Side-chain replacements in a minibinder against an archaeal HEPN domain protein

The surface that the binder covers is formed by two helical stretches of the target and the loop between them, and it mixes exposed nonpolar side chains with charged ones, lysines in particular. The target is a HEPN domain-containing protein from a Candidatus Woesearchaeota archaeon, and the binder is a 65-residue minibinder that meets it with two helices. Every structure and effect described here comes from computational prediction, and binding has not been measured.

Target sequence: MKEEVRRWMKQAQEDYETAKFNFDGKKYKSAAFWCQQSAEKAFKALLIKKTNEFPRIHDLTKLAKLNGSPLRILELCAKVNPAYTASRYPDSPKKYTKKECGQIIKYCEEVLKWVKKKLNS

Starting binder sequence: MTEDDLVGYTARELRELIDRLFEVLSEEWQSEDADPEVVKRLIREIMLVDRTAEAQAEAEAEAAQ

This is the structural model for those sequences.
Amino acid sequence: MKEEVRRWMKQAQEDYETAKFNFDGKKYKSAAFWCQQSAEKAFKALLIKKTNEFPRIHDLTKLAKLNGSPLRILELCAKVNPAYTASRYPDSPKKYTKKECGQIIKYCEEVLKWVKKKLNS
Amino acid sequence: MTEDDLVGYTARELRELIDRLFEVLSEEWQSEDADPEVVKRLIREIMLVDRTAEAQAEAEAEAAQ
């Protein structure tokens, strides 16, 4: 496995831990942001492994599709992807409840598990 | 496909092309005889068109100011 791929996945894991830290501190908007960052980096790691090229895409739905993600993962990405949330609630900034953010953290964890499985196959 | 093949398209046209390329990629993944090299090429083409569309959208926004 290329060292660059490993580095990107390590950063994805660190962002996930940052999301959990912010969630525990009741910083729900920040926790959701770090979940998006974590998933984005994980998908980029997998794309770099597949193509040897650095993706400049930030949209989680596009990244998930590029990686051949199953429907479940695509649905989770749509819920984590801030572009989707912004399109439904144009008033800025979106306020996250504890319940919503707790779900986003679980969705992010599931995405990371899927990516780790694909990286090791 | 190369960057030169995309010169002259609007950001909207490039996004429409991206949607069609994603459909082709999805069909290739569902195929019984999917070719990994075809899949890799499609991924690279989508990445190229996407960054071109992004650059074009920025240029159009700047021209509109």

Each variant is made from, and compared with, the baseline, meaning the best design up to that point. The starting binder is the first baseline.

With p.Glu54Tyr, in the binder's second helix, predicted binding is much weaker. Glu54 only grazes target His58, yet with a bulky, neutral ring in place of the acid the model finds no reliable binding arrangement. So light a contact does not explain the loss, and Glu54 stays.

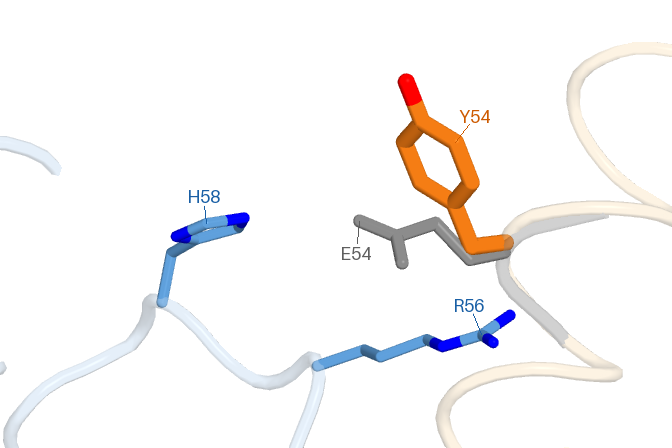
The replacement p.Glu54Tyr is overlaid on the baseline pose near target Arg56 and His58, with the old side chain gray, the new one orange and target residues blue. The close-ups each come from a single predicted structure, whose polar contacts are dashed; the text follows the consensus of the predictions, so the two can differ.

The replacement p.Asp50Pro, in the same helix, ranks far worse and is dropped. Binder Asp50 rests against target Ile57 and forms a salt bridge with target Lys62, whereas the variant cannot be placed with confidence. Proline removes the charge and lacks the backbone amide hydrogen that a helix needs, so either change could be responsible.

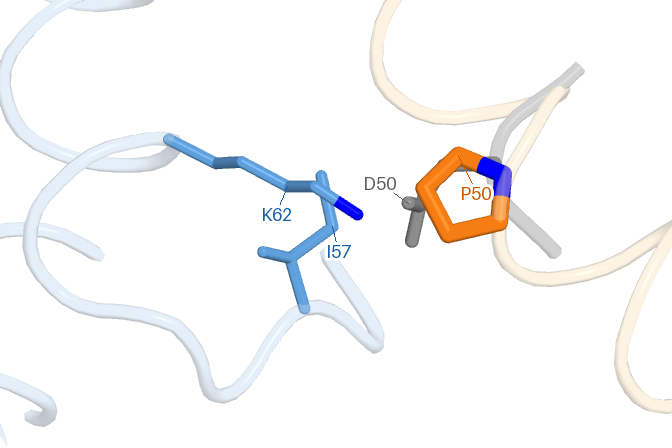
The replacement p.Asp50Pro is overlaid on the baseline pose beside target Ile57 and Lys62.

A variant carrying p.Arg44Gln is predicted to bind more weakly, leaving the baseline unchanged. Arg44, also in the second helix, lies against target Thr51 and Glu53, hydrogen bonding to the backbone of the former and forming a salt bridge with the latter. With glutamine the placement becomes uncertain, plausibly because a neutral amide cannot pair with the acid as a cation does.

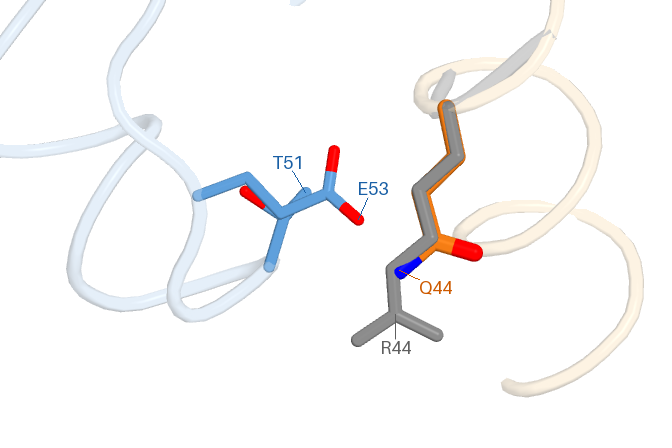
The replacement p.Arg44Gln is overlaid on the baseline pose beside target Thr51 and Glu53.

At the same position, p.Arg44Lys ranks better and enters the baseline. Lysine keeps the packing on target Thr51 and Glu53 and the salt bridge, but gives up the backbone hydrogen bond. Together with the glutamine result, this suggests that the positive charge matters more than that bond. The contacts do not show why lysine surpasses arginine.

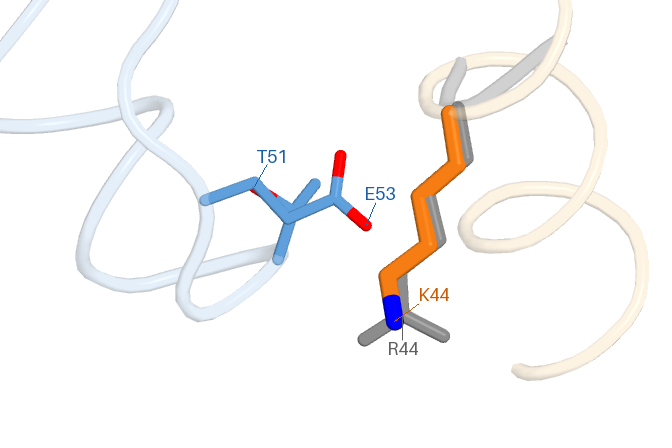
The replacement p.Arg44Lys is shown with target Thr51 and Glu53.

Combining p.Phe22Val, p.Lys40Phe and p.Ile46Met is predicted to weaken binding greatly, and none is kept. In the baseline, Phe22 of the first helix covers target Lys62, Lys65 and Leu66, while in the second helix Ile46 meets target Leu66 and Lys40 brushes target Lys50 and Thr51. The variant has no dependable pose. Disturbed packing around Leu66 is a possible cause, but the three effects cannot be separated.

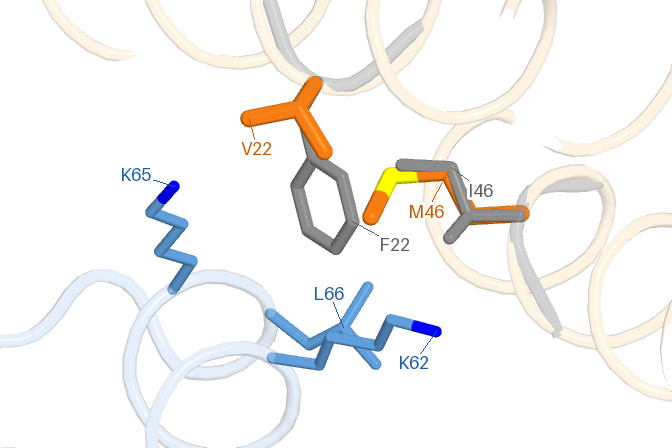
The replacements p.Phe22Val and p.Ile46Met are overlaid on the baseline pose near target Lys62, Lys65 and Leu66.

On its own, p.Met47Phe ranks far worse, so methionine remains. Binder Met47, in the second helix, lies on Glu53 and Pro55 of the target loop, and the phenylalanine variant is not confidently docked. A rigid ring may be harder to accommodate than a flexible thioether chain, at least among the binder residues that surround it in this baseline.

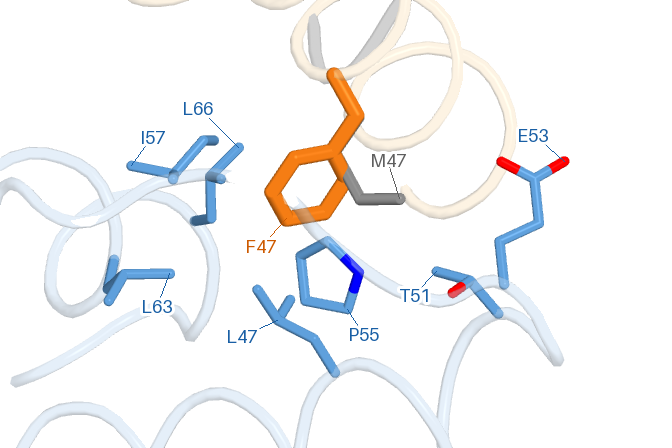
The replacement p.Met47Phe is overlaid on the baseline pose among target residues including Leu47, Thr51, Glu53 and Pro55.

Predicted binding is much weaker when p.Trp29Arg, p.Ile43Met and p.Met47Trp are made together, and the set is discarded. Binder Trp29, in the first helix, lies across target Leu66, Asn67 and Gly68, binder Ile43 sits on target Thr51, and binder Met47 touches the loop. No trustworthy complex emerges after the change. Trading a broad ring for a cation near a lysine-rich surface could be costly, as could the extra bulk at binder position 47, but neither is isolated here.

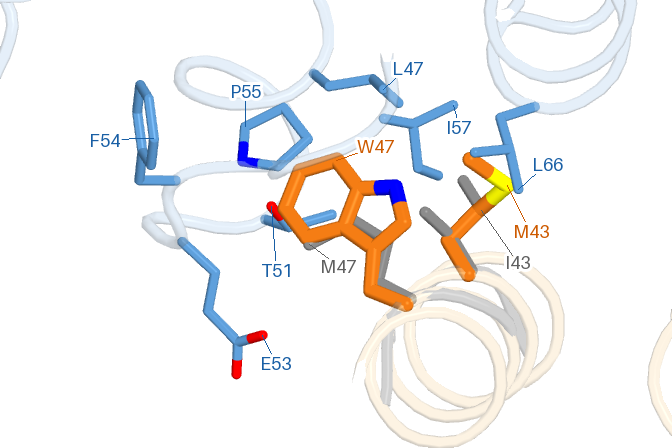
The replacements p.Met47Trp and p.Ile43Met are overlaid on the baseline pose near target Leu47, Thr51, Glu53, Pro55 and Leu66.

The single replacement p.Trp29Tyr ranks worse and is not retained. Tryptophan contacts target Leu66, Asn67 and Gly68, but the tyrosine variant adopts a different pose, with the ring against target Leu47, Lys50, Thr51 and Leu66 and a hydrogen bond to the backbone of target Glu53. These new contacts bring no net benefit, which suggests that the larger indole helps hold the binder in its original position.

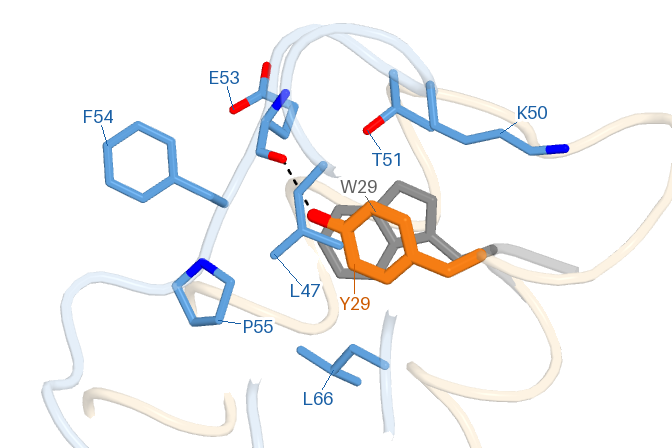
The replacement p.Trp29Tyr is shown with the old binder overlaid on the new pose, near target Leu47, Lys50, Thr51, Glu53 and Leu66.

With p.Lys40Val alone, the binder is predicted to bind far more weakly, and lysine is kept. Binder Lys40 makes only glancing contact with target Lys50 and Thr51, yet the variant has no reliable placement. The contacts do not account for this, although β-branched valine is less favorable in a helix and might unsettle the binder itself.

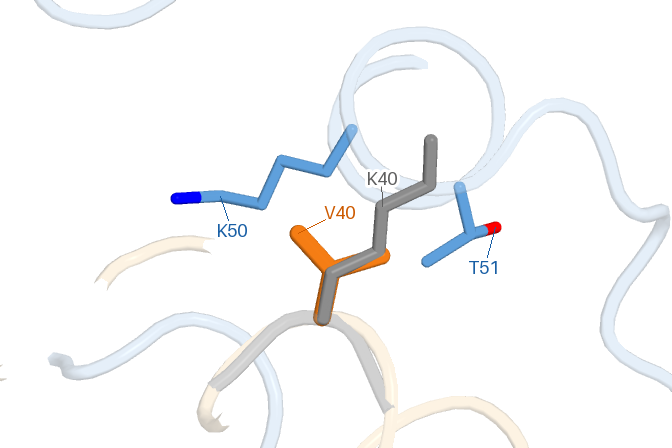
The replacement p.Lys40Val is overlaid on the baseline pose beside target Lys50 and Thr51.

Shortening a nearby side chain through p.Ile43Val is predicted to weaken binding, so the baseline stands. Binder Ile43 packs against target Thr51, and with valine the docking is uncertain. Both residues are nonpolar and β-branched, differing by one carbon, so the likely shortcoming is reach.

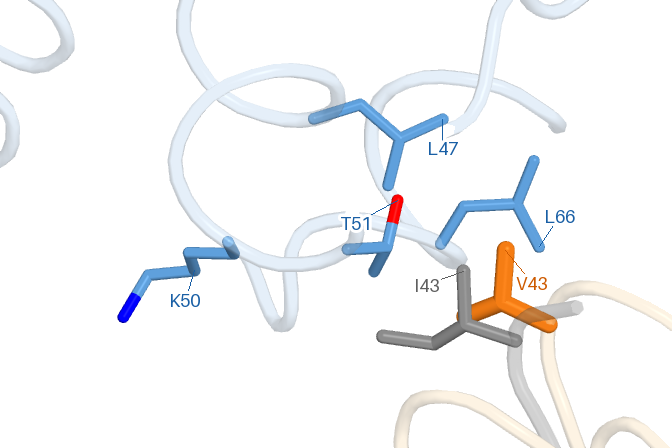
The replacement p.Ile43Val is shown with target Leu47, Lys50, Thr51 and Leu66.

In the first helix, p.Ile18Glu is predicted to strengthen binding greatly and becomes part of the baseline. Isoleucine has no persistent contact with the target, whereas glutamate forms a salt bridge with target Lys62, already the partner of binder Asp50. Elsewhere, binder Trp29 gains contact with target Lys50, and binder Ile43 with target Leu47 and Leu66. Engaging one lysine from both helices may seat the whole binder more snugly.

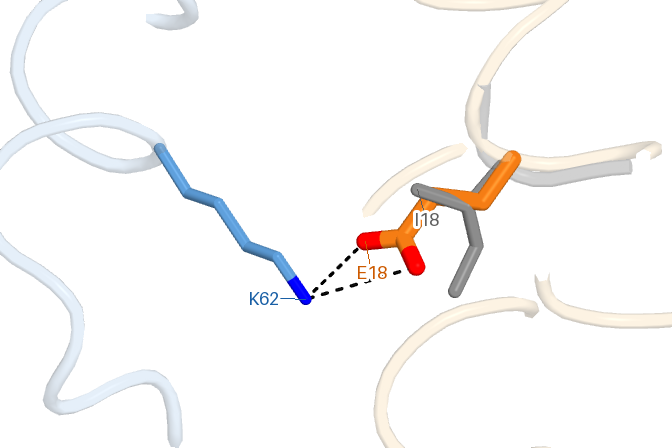
The replacement p.Ile18Glu is shown with target Lys62.

One helical turn along, p.Phe22Gln ranks worse and is set aside. Phenylalanine spans target Lys62, Lys65 and Leu66, but glutamine retains only Lys65. Binder Trp29 gains a hydrogen bond to the backbone of target Leu66, while binder Arg15 comes close to the like charge of target Lys62. A polar amide is probably a poor substitute for a ring that covers both a leucine and the hydrocarbon stems of lysines.

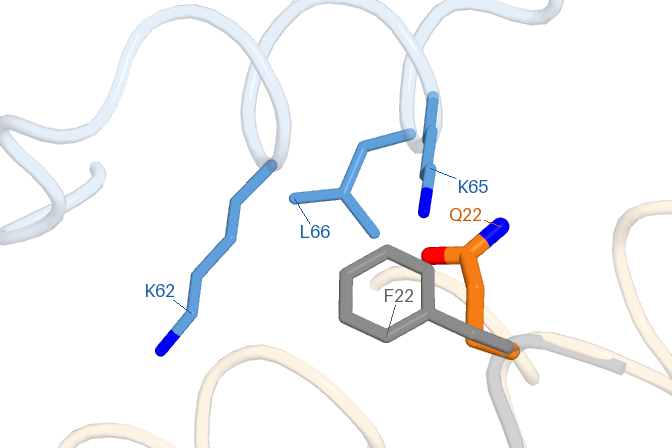
The replacement p.Phe22Gln is shown with target Lys62, Lys65 and Leu66.

The combination of p.Phe22Glu, p.Trp29His and p.Asp50Trp ranks far worse, and the baseline is unaltered. It removes the phenyl ring from the patch around target Leu66, shrinks the ring lying on target Lys50, Asn67 and Gly68, and takes away the acid that touches target Ile57 and pairs with Lys62. The model cannot settle on a complex. Other replacements at each position also rank lower, so all three may contribute.

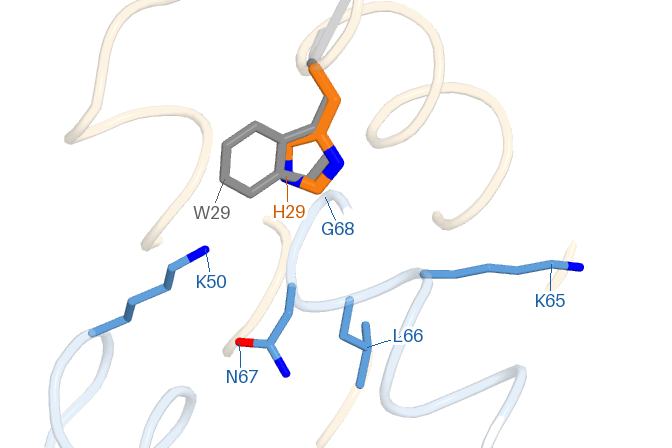
The replacement p.Trp29His is shown with target Lys50, Lys65, Leu66, Asn67 and Gly68.

A variant with p.Tyr9Met, p.Met47Phe and p.Arg51Tyr is predicted to bind more tightly, and all three pass into the baseline. Binder position 9, in a loop, has no lasting target contact before or after. Binder Phe47 keeps methionine's contacts with target Glu53 and Pro55 and adds target Leu47 and Thr51. Binder Arg51, in the second helix, barely reaches target Arg56, whereas tyrosine packs against it and forms a hydrogen bond, replacing a like charge with a ring suited to a guanidinium group. Binder Trp29 also gains a hydrogen bond to the backbone of target Leu66.

No single replacement can be credited with the gain. Since p.Met47Phe ranks far worse in the earlier baseline, its effect appears to depend on context, perhaps on binder Glu18 or Tyr51.

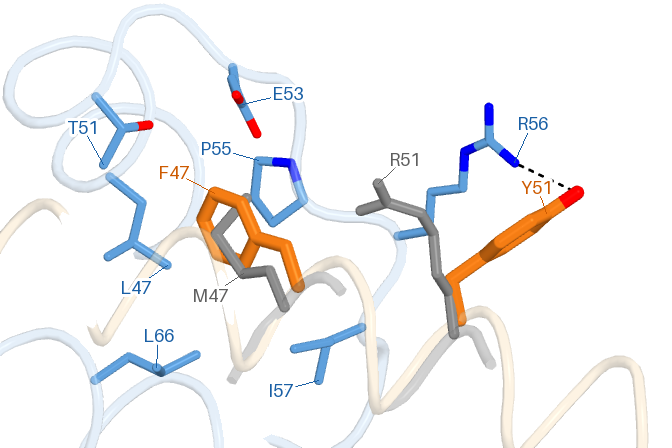
The replacements p.Met47Phe and p.Arg51Tyr are shown with target residues including Leu47, Thr51, Glu53, Pro55 and Arg56.

Making p.Glu18Leu, p.Leu25Val and p.Tyr51Gln together leaves predicted binding much weaker, and they are rejected. Binder Glu18 supplies a salt bridge to target Lys62, Leu25 of the first helix rests on target Leu66, and Tyr51 engages target Arg56. The variant has no confident position on the target. Losing the acid is a likely contributor, given its earlier effect alone, but the shorter valine and the missing ring may also matter.

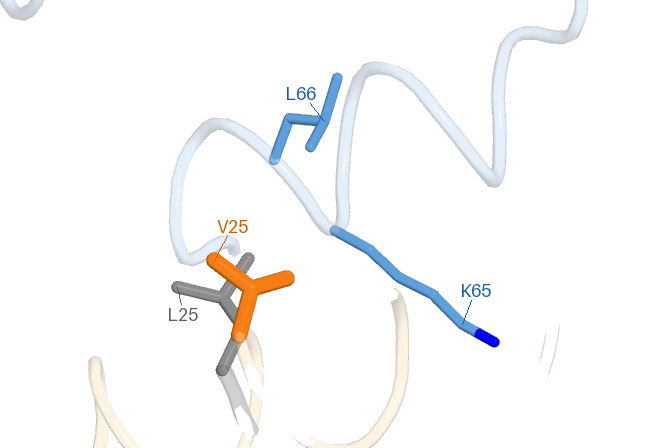
The replacement p.Leu25Val is shown with target Lys65 and Leu66.

The set p.Arg15Ala, p.Lys40Val and p.Phe47Trp ranks far worse and is not adopted. Binder position 15 has no steady contact either way, and Val40 touches target Thr51 as Lys40 does in this baseline. Tryptophan keeps the phenylalanine's contacts and extends to target Ile57, but binder Lys44 loses its packing on target Thr51, and binder Tyr51 loses both packing and hydrogen bond to target Arg56. The larger ring may displace its neighbors, although p.Lys40Val, already unfavorable alone, could equally be responsible.

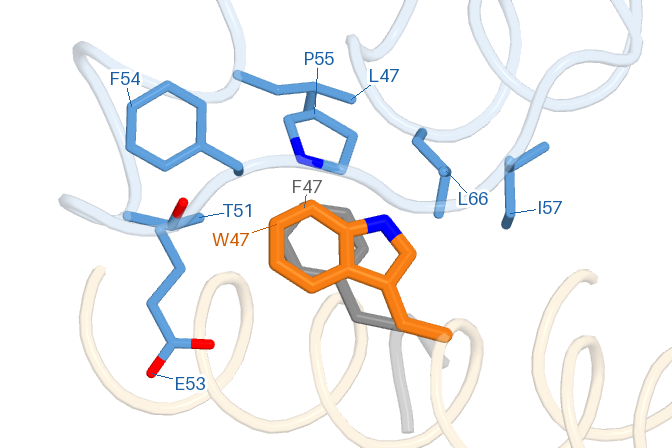
The replacement p.Phe47Trp is shown with target residues including Leu47, Thr51, Glu53, Pro55 and Ile57.

The best design overall carries p.Tyr9Met, p.Ile18Glu, p.Arg44Lys, p.Met47Phe and p.Arg51Tyr. It ranks far better than the starting binder, and its interface is predicted with confidence.

Final binder sequence: MTEDDLVGMTARELRELEDRLFEVLSEEWQSEDADPEVVKRLIKEIFLVDYTAEAQAEAEAEAAQ

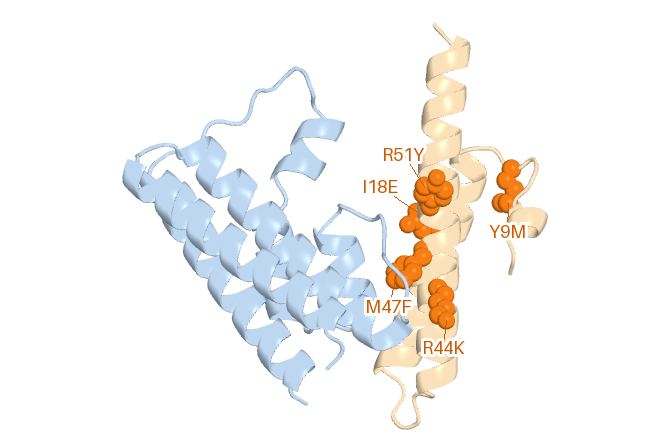
The whole final complex is shown with the target pale blue, the binder pale orange and the side chains that differ from the start as orange spheres.

The predictions favor a nonpolar center bordered by complementary polar groups. Binder Phe22, Leu25, Ile43 and Ile46 gather on target Leu66, with Trp29 bonding to its backbone and covering target Lys50, Asn67 and Gly68. Large rings are preferred at binder positions 22 and 29, and isoleucine over valine at 43. Target Lys62 is best met by acids at binder positions 18 and 50. Lysine is favored at binder position 44, beside target Glu53, although the final model shows packing there without the earlier salt bridge. Binder Phe47 against target Pro55 and binder Tyr51 against target Arg56 suit the loop, but are supported only as part of a combination.

The predictions argue against shrinking the central side chains or making them polar, removing the charges at binder positions 18, 44 and 50, and putting proline in the second helix. Tryptophan at binder position 47 appears only in poorly ranked combinations. Binder Lys40 and Glu54 are best preserved, since replacing either is predicted to weaken binding greatly despite their light contact with the target.